# Fitting a minibinder to an Arc-like DNA binding domain-containing protein

A binder at this site had to cover a long, mostly helical surface rich in leucine, valine and alanine, while accommodating the charged side chains scattered along it. The target was an Arc-like DNA binding domain-containing protein from the Azotobacter group, and the binder was an 87-residue minibinder that met it mainly through binder helices 2 and 3. All structures and binding effects here were computed, and none was measured.

Target sequence: MSRTDSHFNLRLPKELKVKLTAAARENDRSTTTEAIARLGETFARQDIVEAKAARDALVVELSNALQAGLSAAEDLGEVRNALQEAQRVSDAKLASLRPTKENEPKQ

Starting design: MREEFERLRREAERLIREAERQGEELYAFVAEQLLKIAEAWMGGVEKLEAEGAPEEEIERVKRNVRRSMRNIRRAMRRIRRELARNQ

Modelled complex:
Amino acid sequence: MSRTDSHFNLRLPKELKVKLTAAARENDRSTTTEAIARLGETFARQDIVEAKAARDALVVELSNALQAGLSAAEDLGEVRNALQEAQRVSDAKLASLRPTKENEPKQ
Amino acid sequence: MREEFERLRREAERLIREAERQGEELYAFVAEQLLKIAEAWMGGVEKLEAEGAPEEEIERVKRNVRRSMRNIRRAMRRIRRELARNQ
């Protein structure tokens, strides 16, 4: 336990304590270190899920703004051309920003 | 209207700087694109006005610009909320 960390006590159900102890042994570290790592992973996973949802919503909103603009600008050639370029740049950039291998095609 | 656009530009630029400071590449990029969309629309309206286009055509385009600006502001409010949550 780090000297800069705060202390607090937890009472664990026996079944959970057994699992934690076994996992700590498998990873060659104390049960305290194992618990800290697992708690940290849990909060990090929740943050990732929430960030992904927010990012997905923004991508949809940007796409909607571009589509509405293109539909409204059909008789304004220079505006339409600028929006089409913005759409092309956005599609390419957003594809490059997708972090998962299943959804990240090689360009 | 130019004044409304300038307020939108200042807010977008503020969001871009904050997103870059936080390392939020996607939020900075989206804010940049929203600003470019607004710039394109303002340029289009101003060009029509300078060319003396029919008043009816200018008003139709202005209505479309206002609708687009509403969508842009909604997206910018989401970016602002997410950046504030990260602080």
């Amino acid at each position: 336990m780090s000297r800069t960390d705060s202390h607090f006590n937890l009472r664990l159900p026996k079944e959970l304590k057994v699992k934690l102890t076994a996992a700590a042994r498998e990873n060659d570290r104390s049960t305290t270190t194992e618990a800290i790592a697992r708690l940290g992973e849990t909060f990090a996973r929740q943050d990732i899920v929430e960030a992904k949802a927010a990012r997905d919503a923004l991508v949809v909103e940007l796409s909607n703004a571009l589509q509405a603009g293109l539909s409204a600008a059909e008789d304004l050639g220079e505006v339409r051309n600028a929006l089409q370029e913005a759409q092309r740049v956005s599609d390419a950039k957003l594809a490059s920003l997708r972090p998962t291998k299943e959804n990240e095609p090689k360009q | 209207m130019r004044e409304e656009f300038e307020r939108l530009r200042r807010e977008a630029e503020r969001l871009i700087r904050e997103a870059e400071r936080q390392g939020e590449e996607l939020y900075a990029f989206v804010a940049e694109q929203l600003l470019k969309i607004a710039e394109a629309w303002m340029g289009g309206v101003e060009k029509l006005e300078a060319e003396g286009a029919p008043e009816e055509e200018i008003e139709r385009v202005k209505r479309n610009v206002r609708r687009s600006m509403r969508n842009i502001r909604r997206a910018m409010r989401r970016i602002r909320r997410e950046l504030a949550r990260n602080q």

Each trial mutated the baseline, meaning the best design up to that point, and was compared with it.

## Trial 1: N64V

Binder N64, in helix 3, rested against target A72. The N64V variant behaved in the model as a binder equivalent to the baseline and was not kept. Valine touched the same alanine, so trading an amide for a nonpolar branch apparently added little.

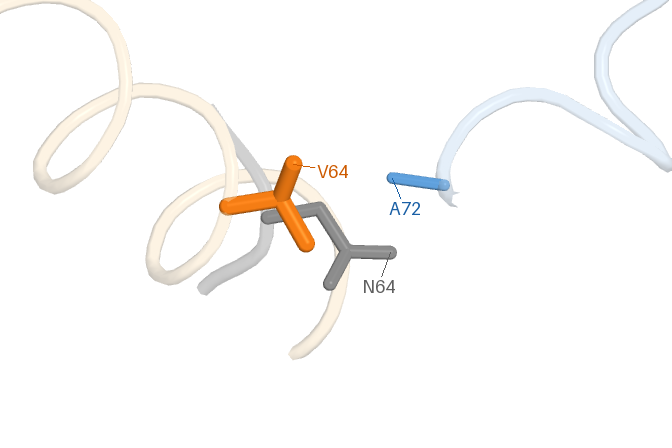
N64V beside target A72, with the old side chain in gray, the new one in orange and the target's residues in blue. Each close-up shows one of several predicted models, with close polar atoms joined by dashes; the text follows the consensus of the predictions, so the two can differ.

## Trial 2: L26F, F29I, L48I, R74E

In binder helix 2, L26 lay against target R55 and L97, F29 against target V89, S90 and K93, and L48 against target L76. Binder R74, in helix 3, grazed target E61. The variant was predicted to lose affinity and was dropped. It could not be placed reliably on the target. Reshaped hydrophobic contacts or a new acid near target E61 might have been responsible, but the effects could not be separated.

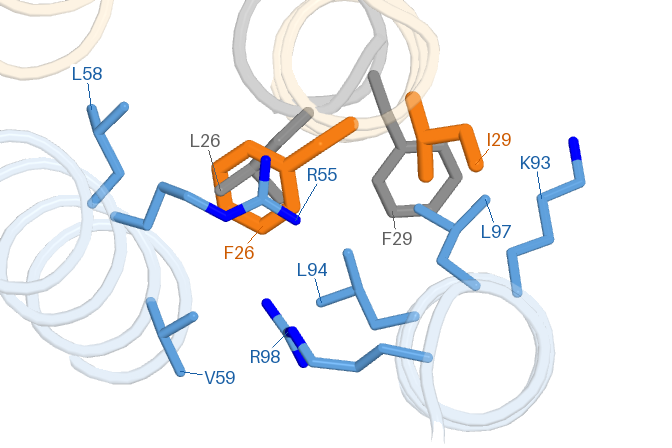
L26F and F29I with target R55, V59, K93, L94 and L97.

## Trial 3: M76E

Binder M76, in helix 3, had no persistent contact with the target. Once M76E was made, the predicted interaction was greatly strengthened, and this became the baseline.

Glutamate made no steady contact either, but the interface shifted. Binder L26 gained target V59, binder V30 gained target L58, and binder L34 gained target L62. Meanwhile, binder V61, N64 and A75 loosened from target L76, A72 and E61, respectively. The benefit was presumably indirect: glutamate may have paired with nearby binder arginines, steadying helix 3 and changing how helix 2 was seated.

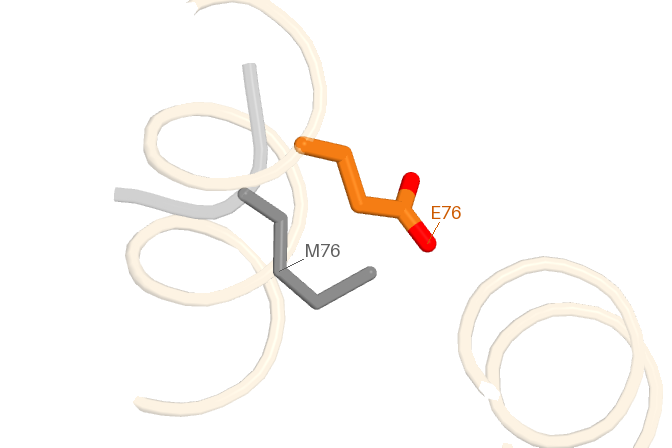
M76E, with no target residue near enough to be drawn.

## Trial 4: L26M

Binder L26 now touched target R55, V59 and L97. The takeaway for L26M was that predicted binding deteriorated, so leucine stayed. Methionine kept target V59 and L97 and reached L94, but left R55, while binder E25 lost target L97. The compact branch of leucine probably filled this spot better than a longer, more flexible chain.

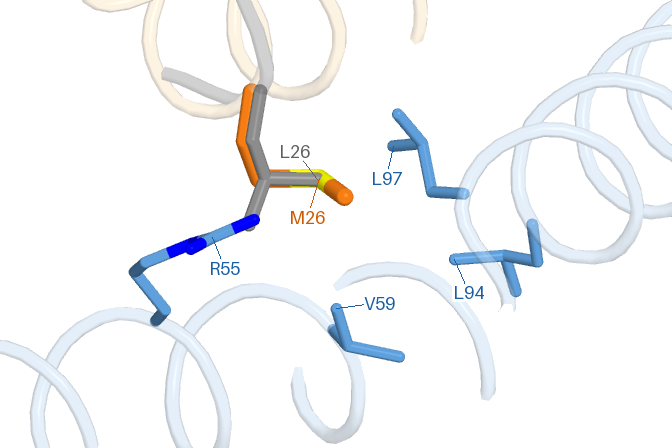
L26M among target R55, V59, L94 and L97.

## Trial 5: N71L

Binder N71, in helix 3, only brushed target A65. The computed consequence of N71L for complex formation was a loss, and it was discarded. Leucine made firmer contact with target A65, which would ordinarily seem favorable, so the contacts did not explain the result.

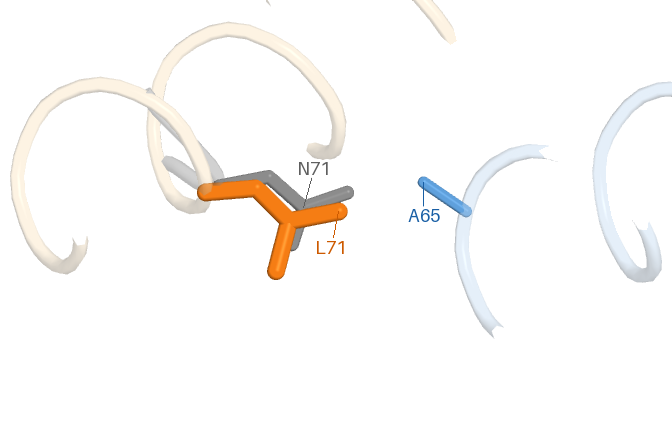
N71L next to target A65.

## Trial 6: R67Y

Binder R67, in helix 3, made glancing contact with target A68 and A72. Variant R67Y was modelled as a binder on a par with the baseline, and arginine remained. The ring settled against target A68, perhaps too small a surface to reward an aromatic side chain.

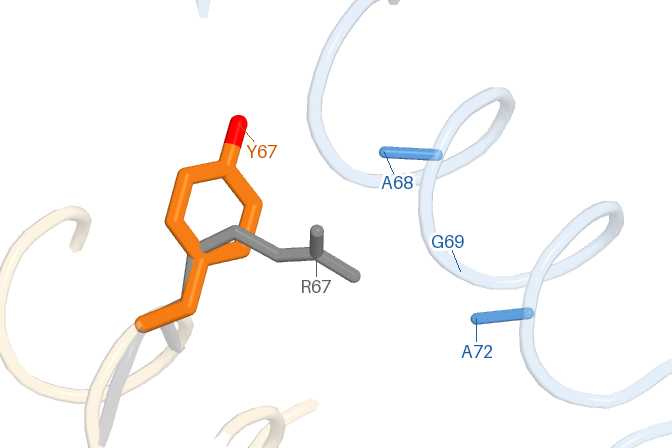
R67Y with target A68, G69 and A72.

## Trial 7: L34F

Binder L34, midway along helix 2, leaned on target L62. The L34F variant was expected to gain affinity, and it became the baseline. Phenylalanine kept target L62 and extended to E61 and A65, although binder R74 lost its hold on target E61. The broader ring likely covered nonpolar surface that leucine had left open.

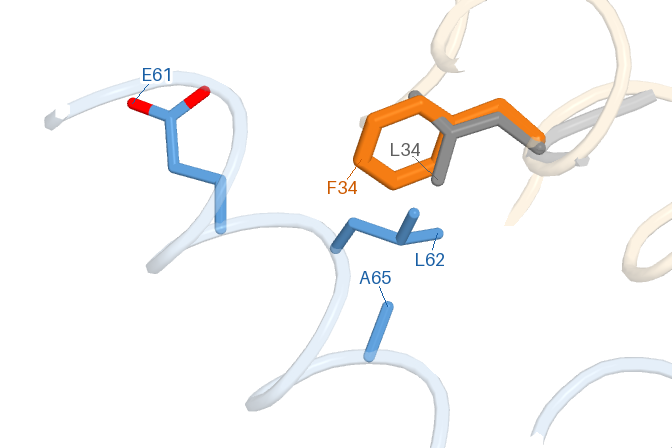
L34F with target E61, L62 and A65.

## Trial 8: F29L

Binder F29 sat against target V89, S90 and K93. With F29L in place, the modelled interaction was preserved at about the baseline level, and the mutation was not adopted. Leucine exchanged target V89 and S90 for L94 while keeping K93. Binder E25 lost its salt bridge to target K93, and binder R78 lost target A57. Gains and losses may have cancelled.

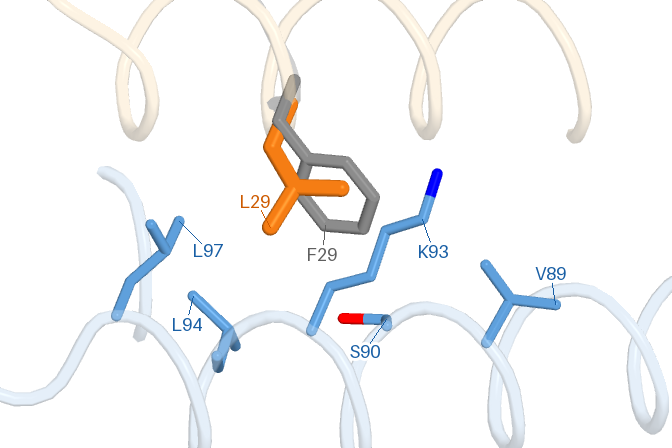
F29L with target V89, S90, K93, L94 and L97.

## Trial 9: N64H

In this baseline, binder N64 only skimmed target A72. For N64H, predicted binding held steady, so the baseline was unchanged. Histidine sat more closely against target A72, but as with valine, a nearby alanine seemed to offer little to gain.

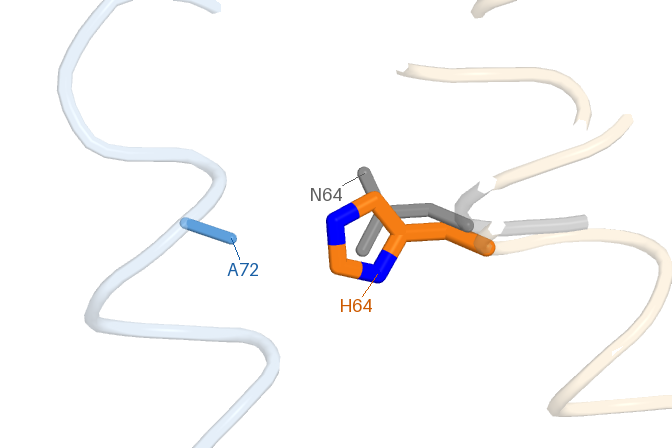
N64H beside target A72.

## Trial 10: W41Y, N64I, R67W, R85N

Binder W41, in helix 2, spanned target G69, A72, A73, L76, V79 and L83. In binder helix 3, N64 grazed target A72, R67 grazed target A68, G69 and A72, and R85 touched target D47 and formed a salt bridge with target E50. The predicted effect on complex formation was a large loss, and the variant was set aside.

No dependable binding pose emerged. Shrinking the broad tryptophan ring and removing the salt bridge were both plausible costs, though neither was tested alone.

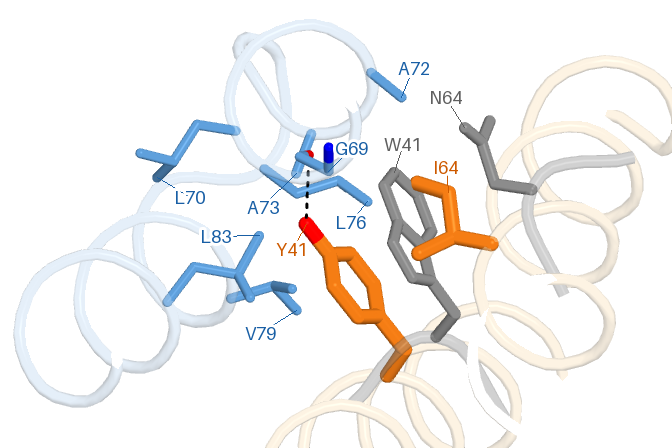
W41Y and N64I with target G69, A72, A73, L76, V79 and L83.

## Trial 11: F29Y, Q33E, V61I, A75L

Binder F29 contacted target V89, S90 and K93, and binder Q33 contacted target L62. In helix 3, binder V61 and A75 lightly touched target L76 and L58, respectively. This variant behaved in the model as a severely compromised binder and was not retained. Its placement was uncertain. A charge beside target L62 or crowding near target L58 could have hurt, but no single cause was established.

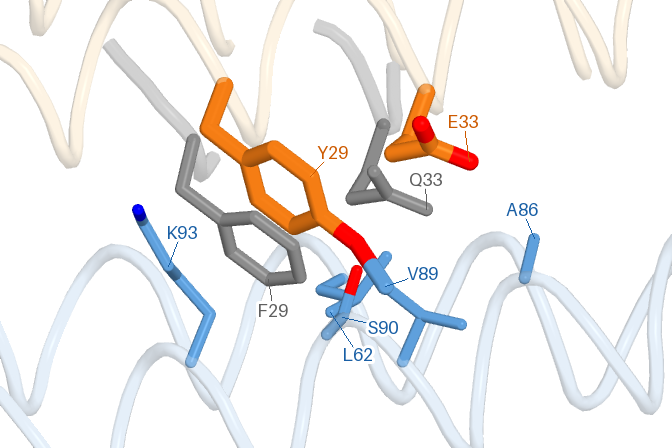
F29Y and Q33E with target L62, A86, V89, S90 and K93.

## Trial 12: Y27F

Binder Y27, early in helix 2, lay against target R55 and L58. The Y27F variant was predicted to keep the affinity of the baseline, which stayed in place. Phenylalanine held the same contacts, suggesting that the hydroxyl contributed little.

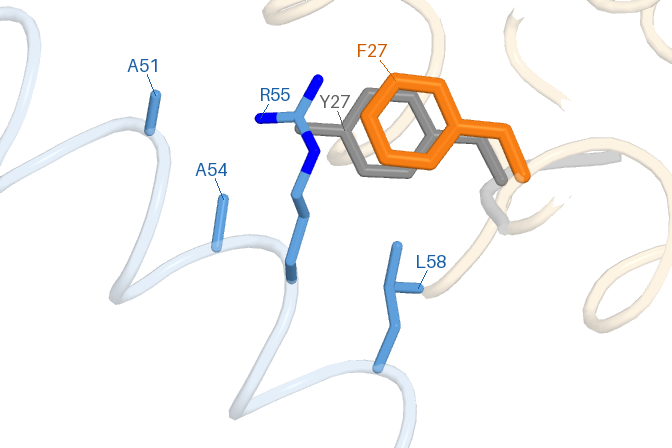
Y27F with target A51, A54, R55 and L58.

## Trial 13: K47L

Binder K47, toward the end of helix 2, met target E78, its salt-bridge partner in the starting design. Once K47L was made, the computed interaction was undermined, so lysine was retained. Leucine hardly reached target E78. Losing both length and positive charge opposite an acid was the likely reason.

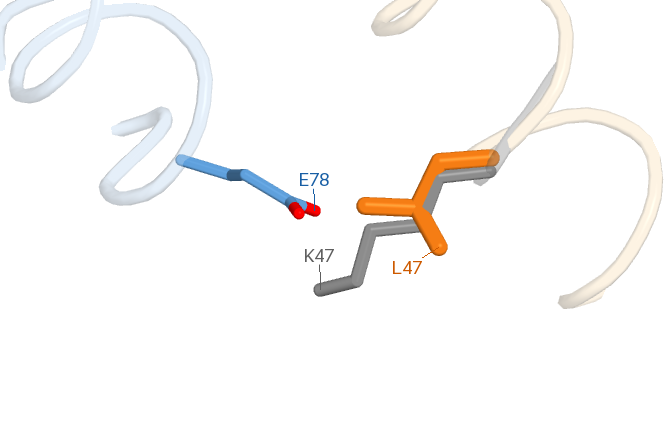
K47L opposite target E78.

## Trial 14: Y27F, F29L, A40I, N64H

Binder Y27 touched target R55 and L58, and binder F29 touched target V89, S90 and K93. Binder A40, in helix 2, just reached target V79, A82 and L83, while binder N64 skimmed target A72. Here the takeaway was that predicted binding improved, and all four mutations entered the baseline.

Binder I40 fitted against target V79, A82 and L83, and binder L29 met target K93, L94 and L97. Binder F27 kept the tyrosine's partners, binder H64 rested on target A72, and binder Q33 gained target S90. As in trial 8, binder E25 lost target K93 and binder R78 lost target A57.

The other three mutations had each been neutral alone, which made A40I, filling a hydrophobic gap, an attractive explanation. It was never tested singly, however, so the gain could have depended on the combination.

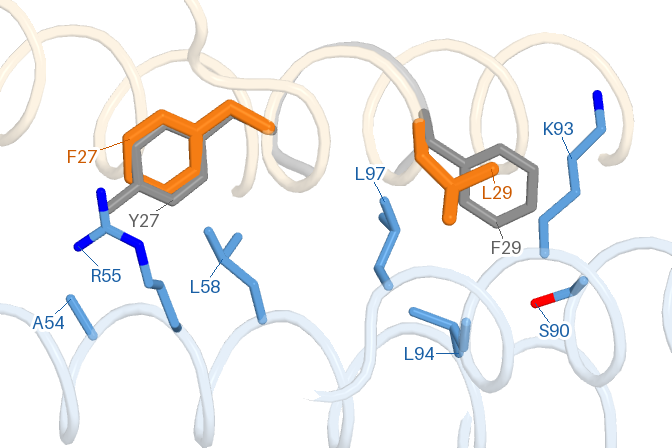
F29L and Y27F with target R55, L58, K93, L94 and L97.

## Trial 15: Q33S

Binder Q33, in helix 2, touched target L62 and S90. Q33S made no clear difference to modelled complex formation and was not carried forward. Serine kept target L62 but lost S90, and binder W41 picked up target L76. The reach of glutamine appeared dispensable.

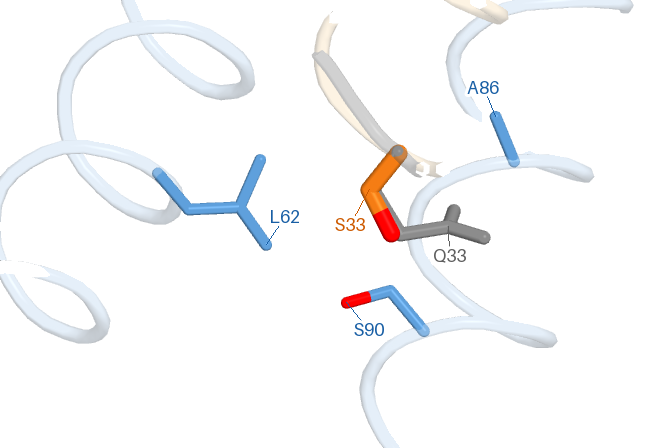
Q33S with target L62, A86 and S90.

## Trial 16: L26H, N71K, A75E, E82K

Binder L26 nestled among target R55, V59 and L97. In helix 3, binder N71 and A75 brushed target A65 and L58, respectively, and binder E82 lay against target A54. The variant was modelled as a much poorer binder and was dropped. It had no trustworthy pose. Polar or charged groups facing largely nonpolar surface may have been costly, but their individual effects were unknown.

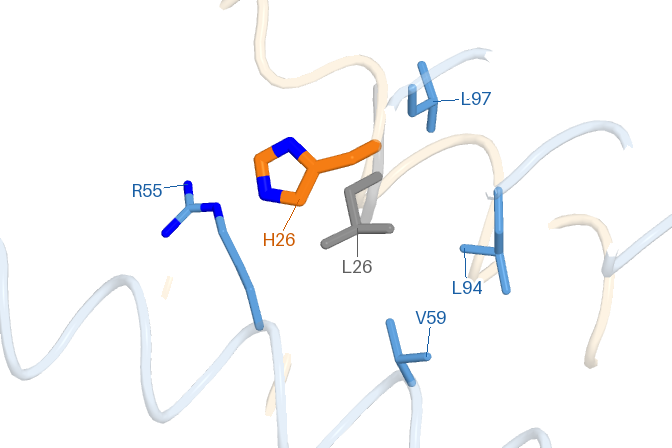
L26H with target R55, V59, L94 and L97, the variant overlaid on the baseline's pose.

## Trial 17: E25D, F34M, H64N, R74L

Binder E25 touched target L97, binder F34 touched target E61 and L62, binder H64 touched target A72, and binder R74 grazed target E61. The variant was expected to match the baseline's affinity and did not replace it.

Binder M34 covered target E61, L62 and A65, while binder D25 and N64 kept only faint contacts and binder L74 had no steady one. Binder V30, I37 and R78 gained target L62, A65 and A57, respectively. Methionine may have substituted for the ring, although offsetting effects could not be excluded.

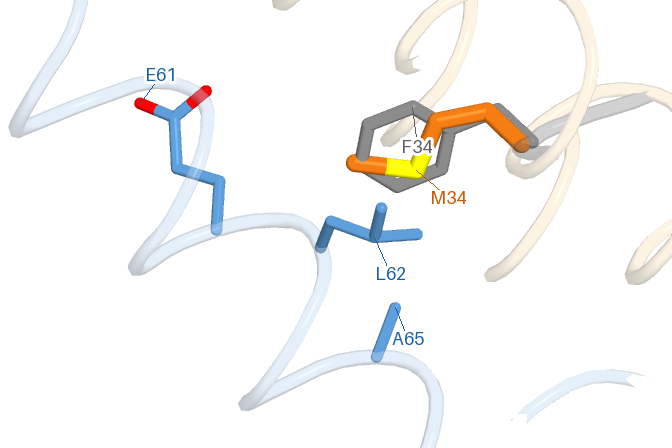
F34M with target E61, L62 and A65.

## Trial 18: F27Q, L29M, K47V, A75V

Binder F27 lay against target R55 and L58, and binder L29 against target K93, L94 and L97. Binder K47 formed a salt bridge with target E78, and binder A75 brushed target L58. With these mutations, the predicted interaction was badly undermined, and the baseline stood. The binder's position could not be resolved with confidence. Removing the lysine echoed trial 13, but losing the ring or enlarging the alanine could also have contributed.

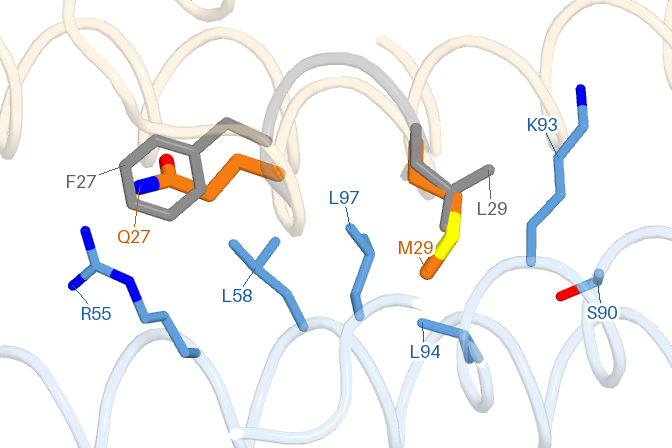
L29M and F27Q with target R55, L58, K93, L94 and L97, the variant overlaid on the baseline's pose.

## The resulting design

The best design came from trial 14 and carried Y27F, F29L, L34F, A40I, N64H and M76E. It was predicted to bind far better than the starting design, with a confidently modelled interface.

Final design: MREEFERLRREAERLIREAERQGEELFALVAEQFLKIAEIWMGGVEKLEAEGAPEEEIERVKRHVRRSMRNIRRAERRIRRELARNQ

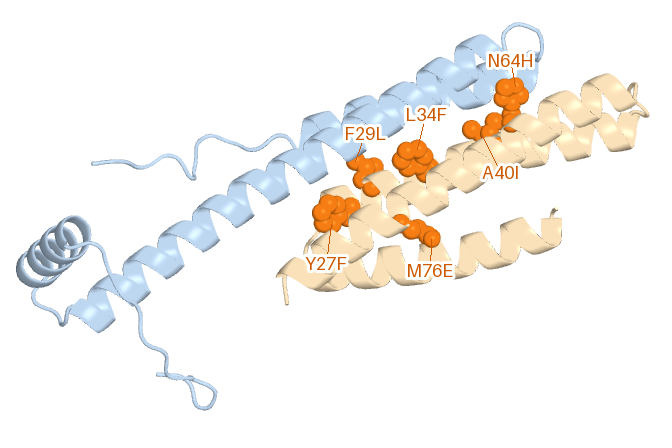
The whole final complex, with the target in pale blue, the binder in pale orange and the side chains that differ from the start as orange spheres.

## What the target wants from a binder

The predictions favored a hydrophobic stripe along binder helix 2. At one end, binder L26 and L29 covered the region around target V59, L94 and L97, with leucine preferred to methionine at binder position 26. In the middle, an aromatic ring at binder position 27, V30 and a large nonpolar residue at 34 covered target L58 and L62, helped by binder I79 from helix 3. Farther along, binder I37, I40 and W41 covered the surface from target L66 to L83.

Complementary charges bordered this stripe in the model. Binder E24 paired with target R55, while binder K47, R60, R78 and R85 paired with target E78, D75, E61 and E50, respectively. Only K47 was probed alone, and lysine was preferred to leucine. Away from direct contact, glutamate was strongly favored over methionine at binder position 76.

The predictions argued against leucine at binder position 71 and gave no reward for the single substitutions at 64 and 67, which faced target alanines. Less certainly, since the evidence came from combined mutations, they favored keeping binder W41, leaving binder A75 small, and avoiding new charges against the target's nonpolar stripe.